The target is a GTP-binding protein, with the sequence: MPANLPPQYFEAEKTCRLAKRPEEKIAALEEMLAIMPKHKGTDHLRAELRGRIAKLTQLATKKSGVHRASMAIEKEGAAQ

The starting design is a helical minibinder of 85 residues: QQQMAQLSAQEQQALTDEIDRLRKQYYQASGEDQRKIMRQIFEAAIKILPQLEKLAEEYFKEGPDDPDLVFFKITMAMADAAANQ

In silico complex, binder last:
């Protein structure tokens, strides 16, 4: 069944589509993920969002011209 | 010349606006009307990005999956194409 997404999801999705910088796209995708209801009907969409965020984060790291981000510190890095 | 998208920038913008309008109508509709609207969305989206025809076939052949996943995939394909220009 549909996820019954609120209007804020649509606005964040539009922001992602129109954003020029990876940081802005990532922030919009994270907002979409936070807004999205969490149930079996959204499991695949949530997985796609997380995967897209990871890919954009990796691309943003490569554009910095550094291979230093050998994925040593993932996401928040709070554990280390 | 315009073989990549076969559309001018103005036509692509108009189709994108139409897709946004149709999405709003999709959430206001129910049942079989939603399926008709999704077909219209794919028709417009395929004119912009012909590669989306495969996604449309999967959507209508496998039965209703999550339409919001479908909208997300369409939106990301458009965003990726714009970023590569």
């Amino acid at each position: 069944m549909p996820a019954n997404l609120p209007p804020q999801y649509f606005e964040a999705e539009k922001t992602c589509r129109l954003a020029k910088r990876p940081e802005e796209k990532i922030a919009a995708l994270e907002e979409m993920l936070a807004i999205m209801p969490k149930h079996k009907g959204t499991d695949h969409l949530r997985a796609e969002l997380r995967g897209r965020i990871a890919k954009l984060t990796q691309l943003a790291t490569k554009k910095s011209g550094v291979h230093r981000a050998s994925m040593a510190i993932e996401k928040e890095g709070a554990a280390q | 010349q315009q073989q990549m998208a076969q559309l001018s920038a103005q036509e692509q913008q108009a189709l994108t606006d139409e897709i946004d309008r149709l999405r709003k109508q999709y959430y206001q509709a129910s049942g079989e009307d939603q399926r008709k609207i999704m077909r219209q969305i794919f028709e417009a989206a395929i004119k912009i990005l012909p590669q989306l025809e495969k996604l449309a076939e999967e959507y209508f052949k496998e039965g209703p999956d999550d339409p919001d996943l479908v909208f997300f995939k369409i939106t990301m394909a458009m965003a990726d194409a714009a970023a590569n220009q």

The site combines the target's N-terminal loop with a helical surface, where nonpolar Leu29, Met32, Leu45 and Leu49 lie among charged Glu13, Arg17, Glu48 and Arg52. The binder meets it with helices 1 and 4. Each variant is made from, and compared with, the best design so far, called the incumbent. All structures and binding effects here are computed, and none is measured in a laboratory.

## Variant 1

D20N+P67V+F72R+A79L alters the binder's Asp20, salt-bridged to target Arg17; Pro67, against target Pro2; Phe72, on the nonpolar patch; and Ala79, grazing target Arg17 and Lys25. Compared with the starting design, it produces looser predicted binding. No reliable pose emerges, but placing a charge among leucines is a likely cost.

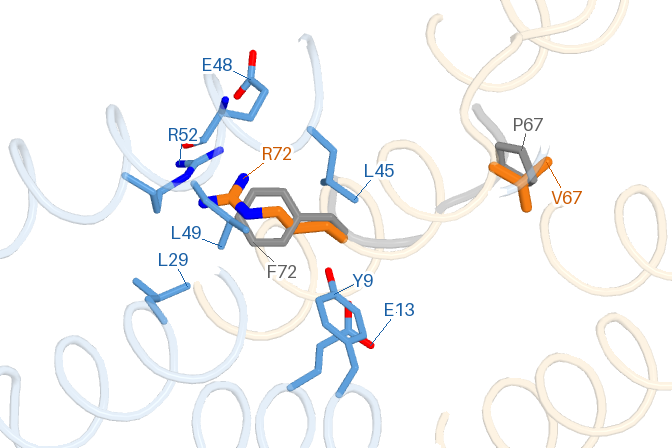
F72R and P67V, overlaid on the earlier pose, with old side chains gray, new ones orange and target residues, including Leu29, Leu45 and Leu49, blue. Here and below, any dashes link polar atoms that lie close in one sampled model; some don't hold up in repeat predictions, and the text doesn't count them.

## Variant 2

D68S+F72M replaces the binder's Phe72 and Asp68, which hydrogen-bonds to the target's Ala3 backbone and touches its Leu5. The predicted effect on binding is unfavorable. The new contacts are uncertain; serine may not reach the backbone, and flexible methionine may cover the patch less well than a ring.

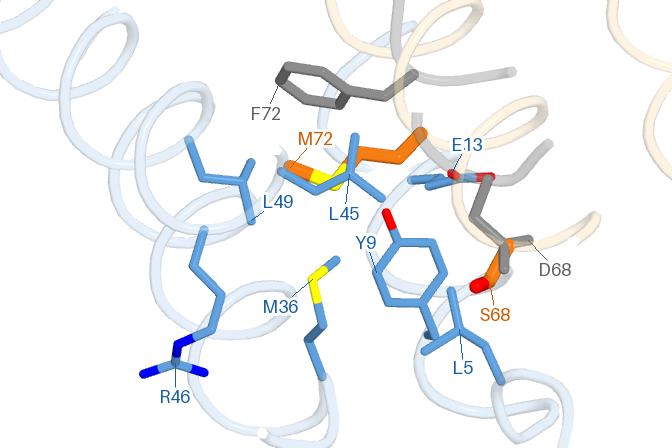
F72M and D68S, with target Leu5, Tyr9, Leu45 and Leu49.

## Variant 3

F72Q+M76E changes the binder's Phe72 together with Met76, which rests against target Cys16, Leu29 and Arg52. As a result, predicted affinity is lost. The complex is not modelled with confidence, but both new side chains are polar and would probably be costly to bury.

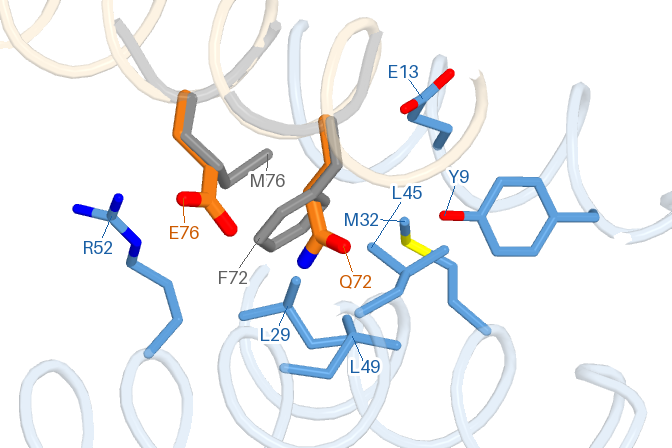
F72Q and M76E on the earlier pose, with target Leu29, Met32 and Arg52.

## Variant 4

T16V+D66E alters the binder's Thr16, which lies against target Arg17, and its loop residue Asp66, which brushes target Gly41 and Leu45. The pair makes predicted binding stronger, and this variant becomes the incumbent. The new Glu66 touches and hydrogen-bonds to target His44, while Val16 only grazes target Arg17. Glutamate's extra methylene plausibly supplies useful reach, though neither substitution is tested alone.

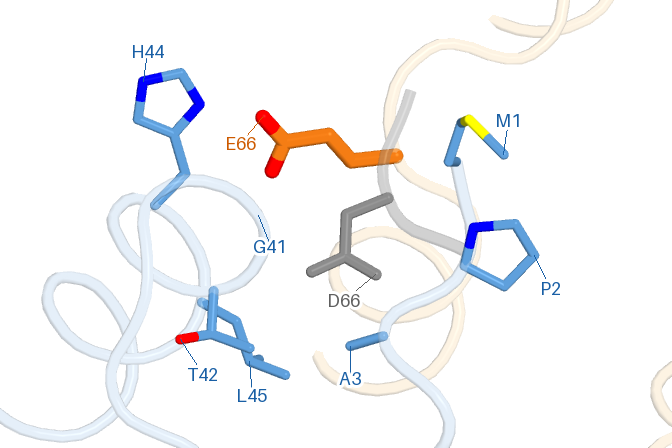
D66E, with target Gly41, His44 and Leu45.

## Variant 5

In R35D+A56R+P64G+T75N, the only replaced binder residue with steady contacts is Thr75, against target Glu13 and Arg17. Compared with the incumbent, the set produces much tighter predicted binding, and all four substitutions are carried forward. The binder's Asn75 hydrogen-bonds to target Arg17. At the target's N-terminus, Met1 now meets binder Pro67 and, faintly, Gly64, while Pro2 meets binder Tyr27. The amide and a more pliable loop may both help, but their shares cannot be separated.

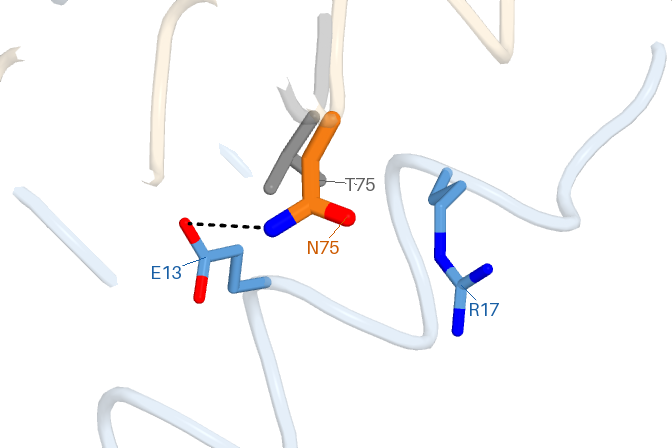
T75N, with target Glu13 and Arg17.

## Variant 6

F72T+N84T replaces the binder's Phe72, on the nonpolar patch, and Asn84, which has no lasting target contact. The computed effect on binding is strongly unfavorable. No dependable pose results; threonine is probably too short to cover the patch, and its β-branching suits helices poorly.

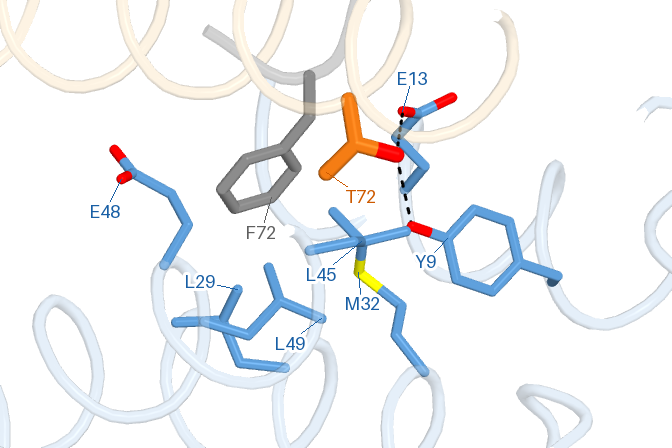
F72T, with target Leu29, Met32, Leu45 and Leu49.

## Variant 7

K36R+F71L+N75R+M78I changes the binder's Asn75, hydrogen-bonded to target Arg17; Phe71 and Met78, which skim target Glu13 and Arg17 respectively; and noncontacting Lys36. Much predicted affinity is lost. The new arrangement is unclear, though an arginine at binder position 75 would lack the amide acceptor and could repel target Arg17.

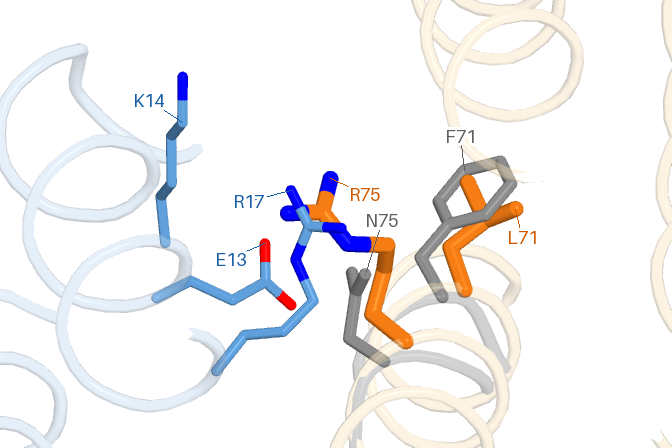
N75R and F71L on the earlier pose, with target Glu13, Lys14 and Arg17.

## Variant 8

E66W+M76F replaces the binder's Glu66, bonded to target His44, and Met76, now against target Cys16 and Arg52. It makes modelled binding much weaker. Contacts cannot be assigned, but tryptophan removes the carboxylate, and rigid phenylalanine may not fit where methionine bends.

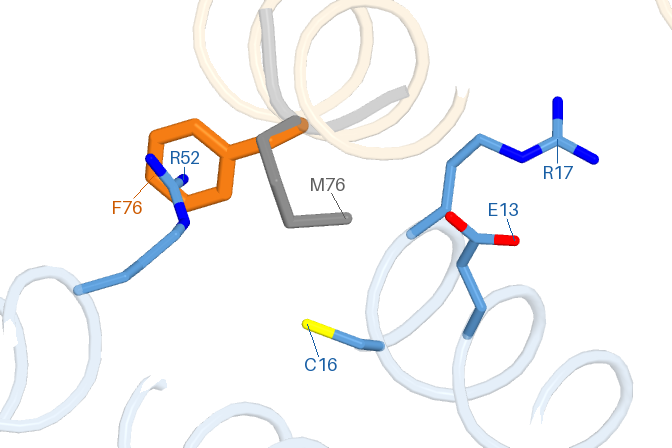
M76F on the earlier pose, with target Cys16, Arg17 and Arg52.

## Variant 9

F72Y+A79S adds hydroxyls to the binder's Phe72, on the nonpolar patch, and Ala79, now resting on target Arg17. Relative to the incumbent, it produces far looser predicted binding. With no trustworthy pose, one can only infer that either hydroxyl might be buried without a partner.

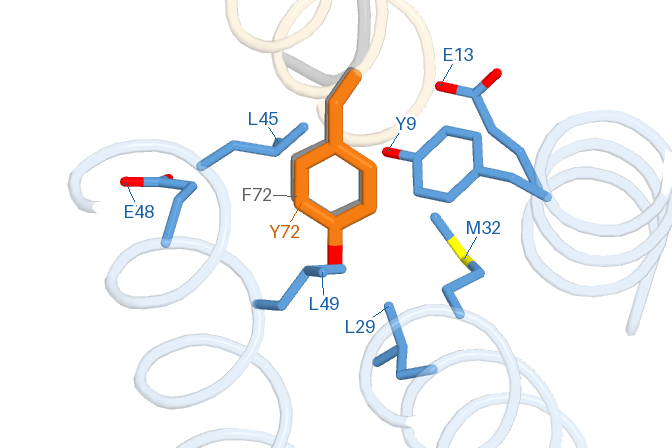
F72Y on the earlier pose, with target Leu29, Met32 and Leu49.

## Variant 10

D65I+P67L alters the binder's Asp65, whose backbone hydrogen-bonds to that of target Met1, and Pro67, against target Met1 and Pro2. The predicted effect on binding is strongly unfavorable. The binder's placement is uncertain; aspartate and proline may shape the turn into helix 4 in a way larger aliphatic residues cannot.

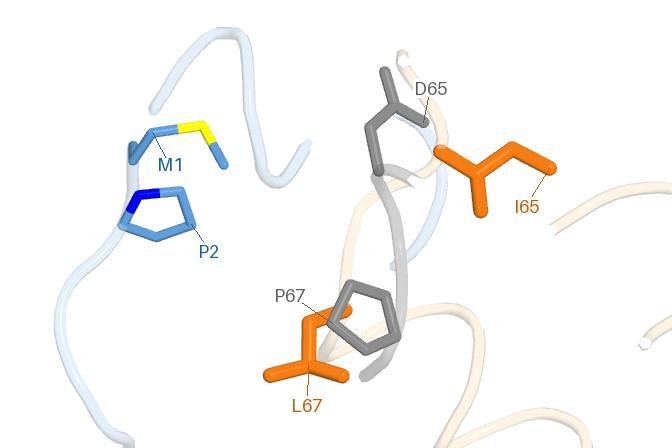
P67L and D65I, with target Met1 and Pro2.

## Variant 11

D35R+E66D reverts the binder's noncontacting Asp35 and its Glu66, the partner of target His44. As a result, much computed affinity is lost. No pose is well defined. The result fits a need for glutamate's reach, although the charge reversal at binder position 35 may also matter.

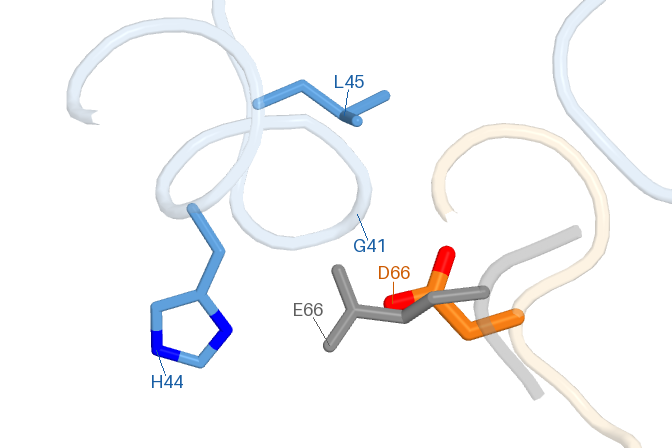
E66D, with target Gly41, His44 and Leu45.

## Variant 12

R23M+N84Y replaces the binder's noncontacting Asn84 and its Arg23, which lies on target Phe10 and forms a salt bridge with target Glu13. It makes predicted binding much weaker. The new contacts are unknown, but methionine cannot form the ion pair, a likely source of the loss.

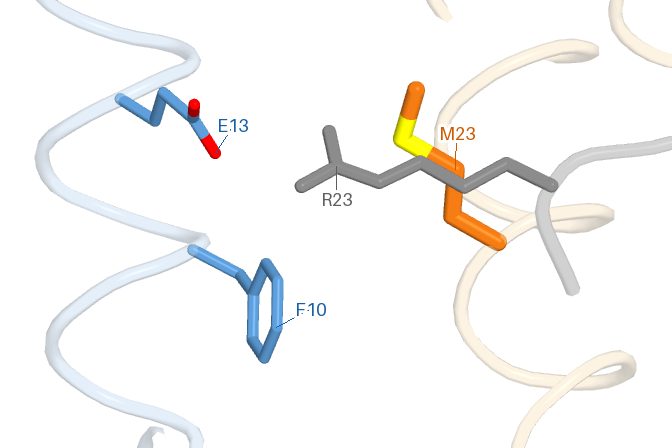
R23M, with target Phe10 and Glu13.

## Variant 13

P67E+D80H changes the binder's Pro67, against the target's N-terminus, and Asp80, salt-bridged to target Arg52. Compared with the incumbent, it produces far looser modelled binding. The geometry is unresolved; losing proline's rigidity, aspartate's charge or both could be responsible.

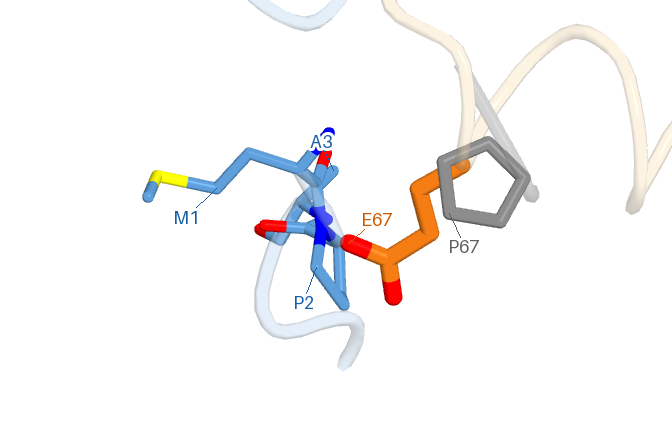
P67E on the earlier pose, with target Met1, Pro2 and Ala3.

## Variant 14

Q34Y+E66A+F71Y+F72M alters the binder's Gln34 and Phe71, which graze target Pro2 and Glu13 respectively, its Glu66, bonded to target His44, and its Phe72, on the patch. The expected effect on binding is strongly unfavorable. No convincing pose appears, plausibly because a hydrogen bond and the ring's packing disappear together.

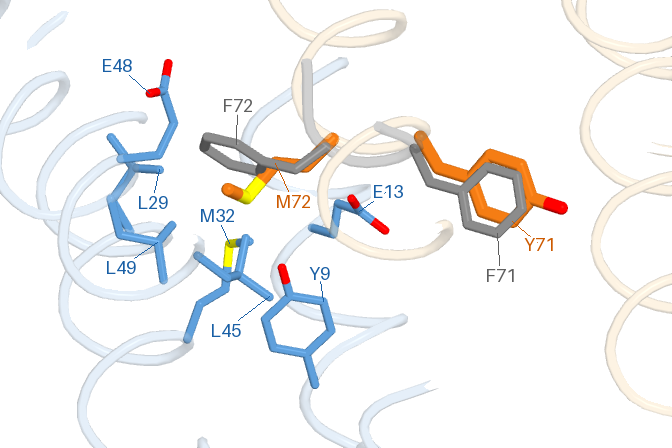
F72M and F71Y on the earlier pose, with target Glu13, Leu29 and Leu45.

## Variant 15

R23M+D65N+F72M+K73L replaces the binder's Arg23, Asp65 and Phe72, which meet the target's Glu13, Met1 and nonpolar patch respectively, and its Lys73, lightly touching target Glu48. Predicted affinity falls sharply. Contacts cannot be established, but R23M and F72M each recur from earlier unsuccessful variants and are reasonable suspects.

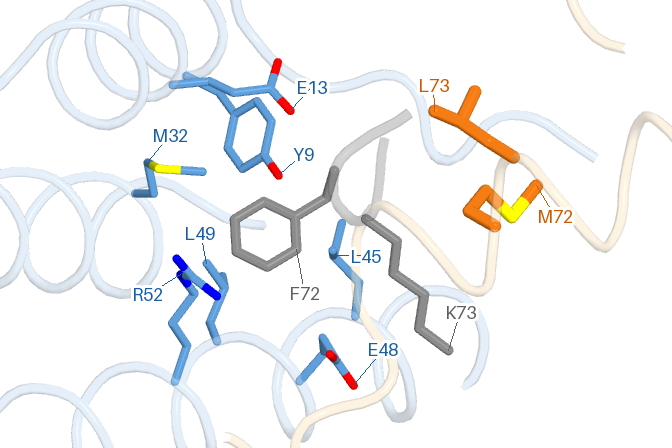
F72M and K73L on the earlier pose, with target Leu45, Glu48 and Arg52.

## Variant 16

K24M+V70A changes the binder's Lys24 in helix 1 and Val70 in helix 4, neither in steady contact with the target. The pair makes predicted binding stronger and is carried forward. Both new residues also lack steady contacts, although binder Asn75 now rests against target Glu13 too. Direct contacts do not explain the gain; a small shift in the binder's own packing might.

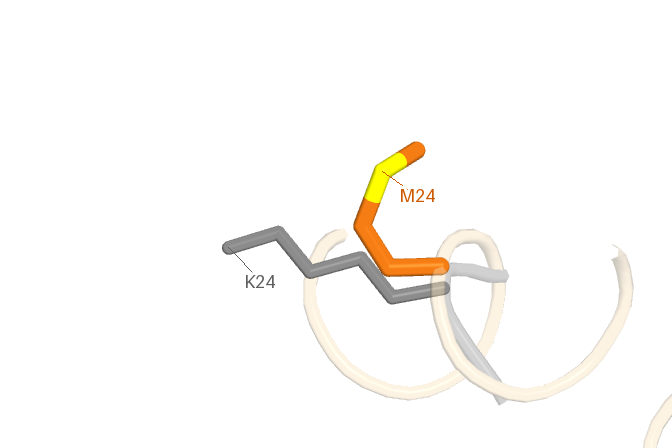
K24M, with no target residue close enough to be drawn.

## Variant 17

M78I+A82L replaces the binder's Met78, now lying against target Arg17, and noncontacting Ala82. Compared with the new incumbent, it produces far looser predicted binding. Neither new residue keeps a steady target contact, and the binder's Asp65 and Glu66 lose their hydrogen bonds to target Met1 and His44. Losses at the opposite end of helix 4 suggest that the binder sits differently.

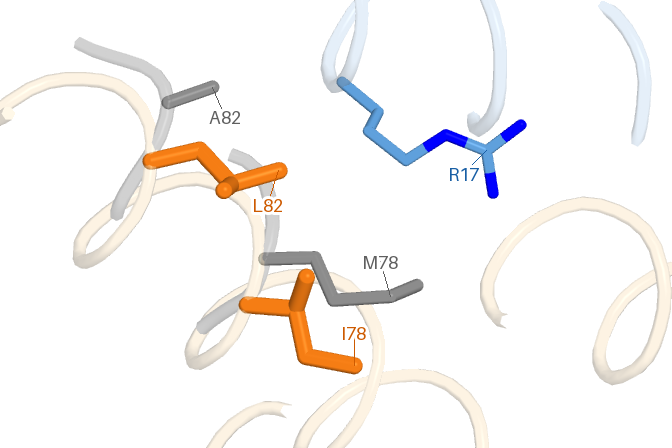
M78I and A82L, with target Arg17.

## Variant 18

Y27R+P67F alters the binder's Tyr27, against target Pro2 and Phe10, and Pro67, against target Met1 and Pro2. The predicted effect on binding is strongly unfavorable. No reliable pose is found; arginine probably replaces the aromatic face poorly, and phenylalanine may crowd the target's N-terminus.

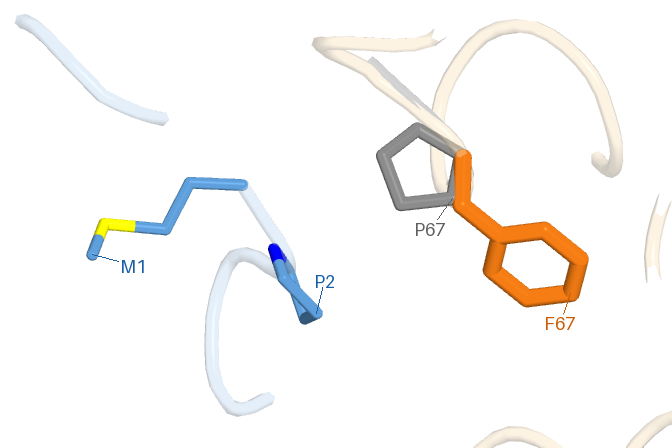
P67F on the earlier pose, with target Met1 and Pro2.

## What the predictions favor

The best design is variant 16, which carries T16V+K24M+R35D+A56R+P64G+D66E+V70A+T75N. Its interface is modelled with confidence, and its predicted binding is far stronger than that of the start.

Its sequence is: QQQMAQLSAQEQQALVDEIDRLRMQYYQASGEDQDKIMRQIFEAAIKILPQLEKLREEYFKEGGDEPDLAFFKINMAMADAAANQ

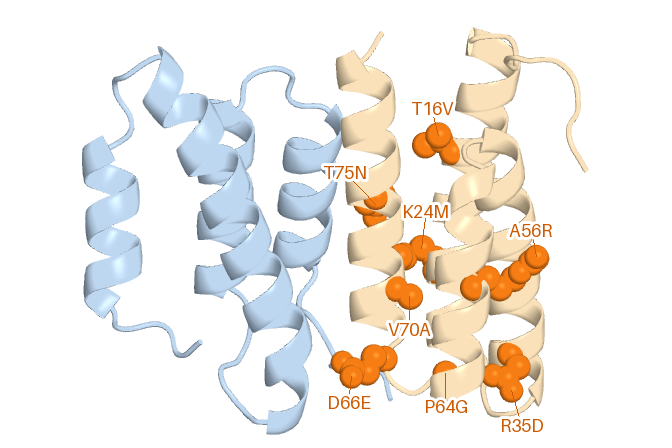
The whole final complex, with the target pale blue, the binder pale orange and side chains that differ from the start as orange spheres.

Because substitutions always come in groups, preferences at single positions remain inferences. The predictions favor a nonpolar centre on binder helix 4, with Phe72 covering the target's Leu29, Met32, Leu45 and Leu49, and flexible Met76 beside target Cys16. Around it they favor complementary polar groups: binder Asp20, Arg23 and Asp80 pair with target Arg17, Glu13 and Arg52 respectively, and the amide of binder Asn75 hydrogen-bonds to both target Glu13 and Arg17.

The target's N-terminal loop appears best served by the rings of binder Tyr27 and Pro67, with hydrogen bonds from the binder's Asp68 and Asp65 backbone. Nearby, binder position 66 seems to need glutamate's length to reach target His44.

The predictions argue against replacing binder Phe72, even with methionine or tyrosine, against exchanging its Pro67, and against removing its salt bridges. They also counsel caution with arginine at binder position 75, a charge or ring at 76, and branched side chains at 78 and 82 together.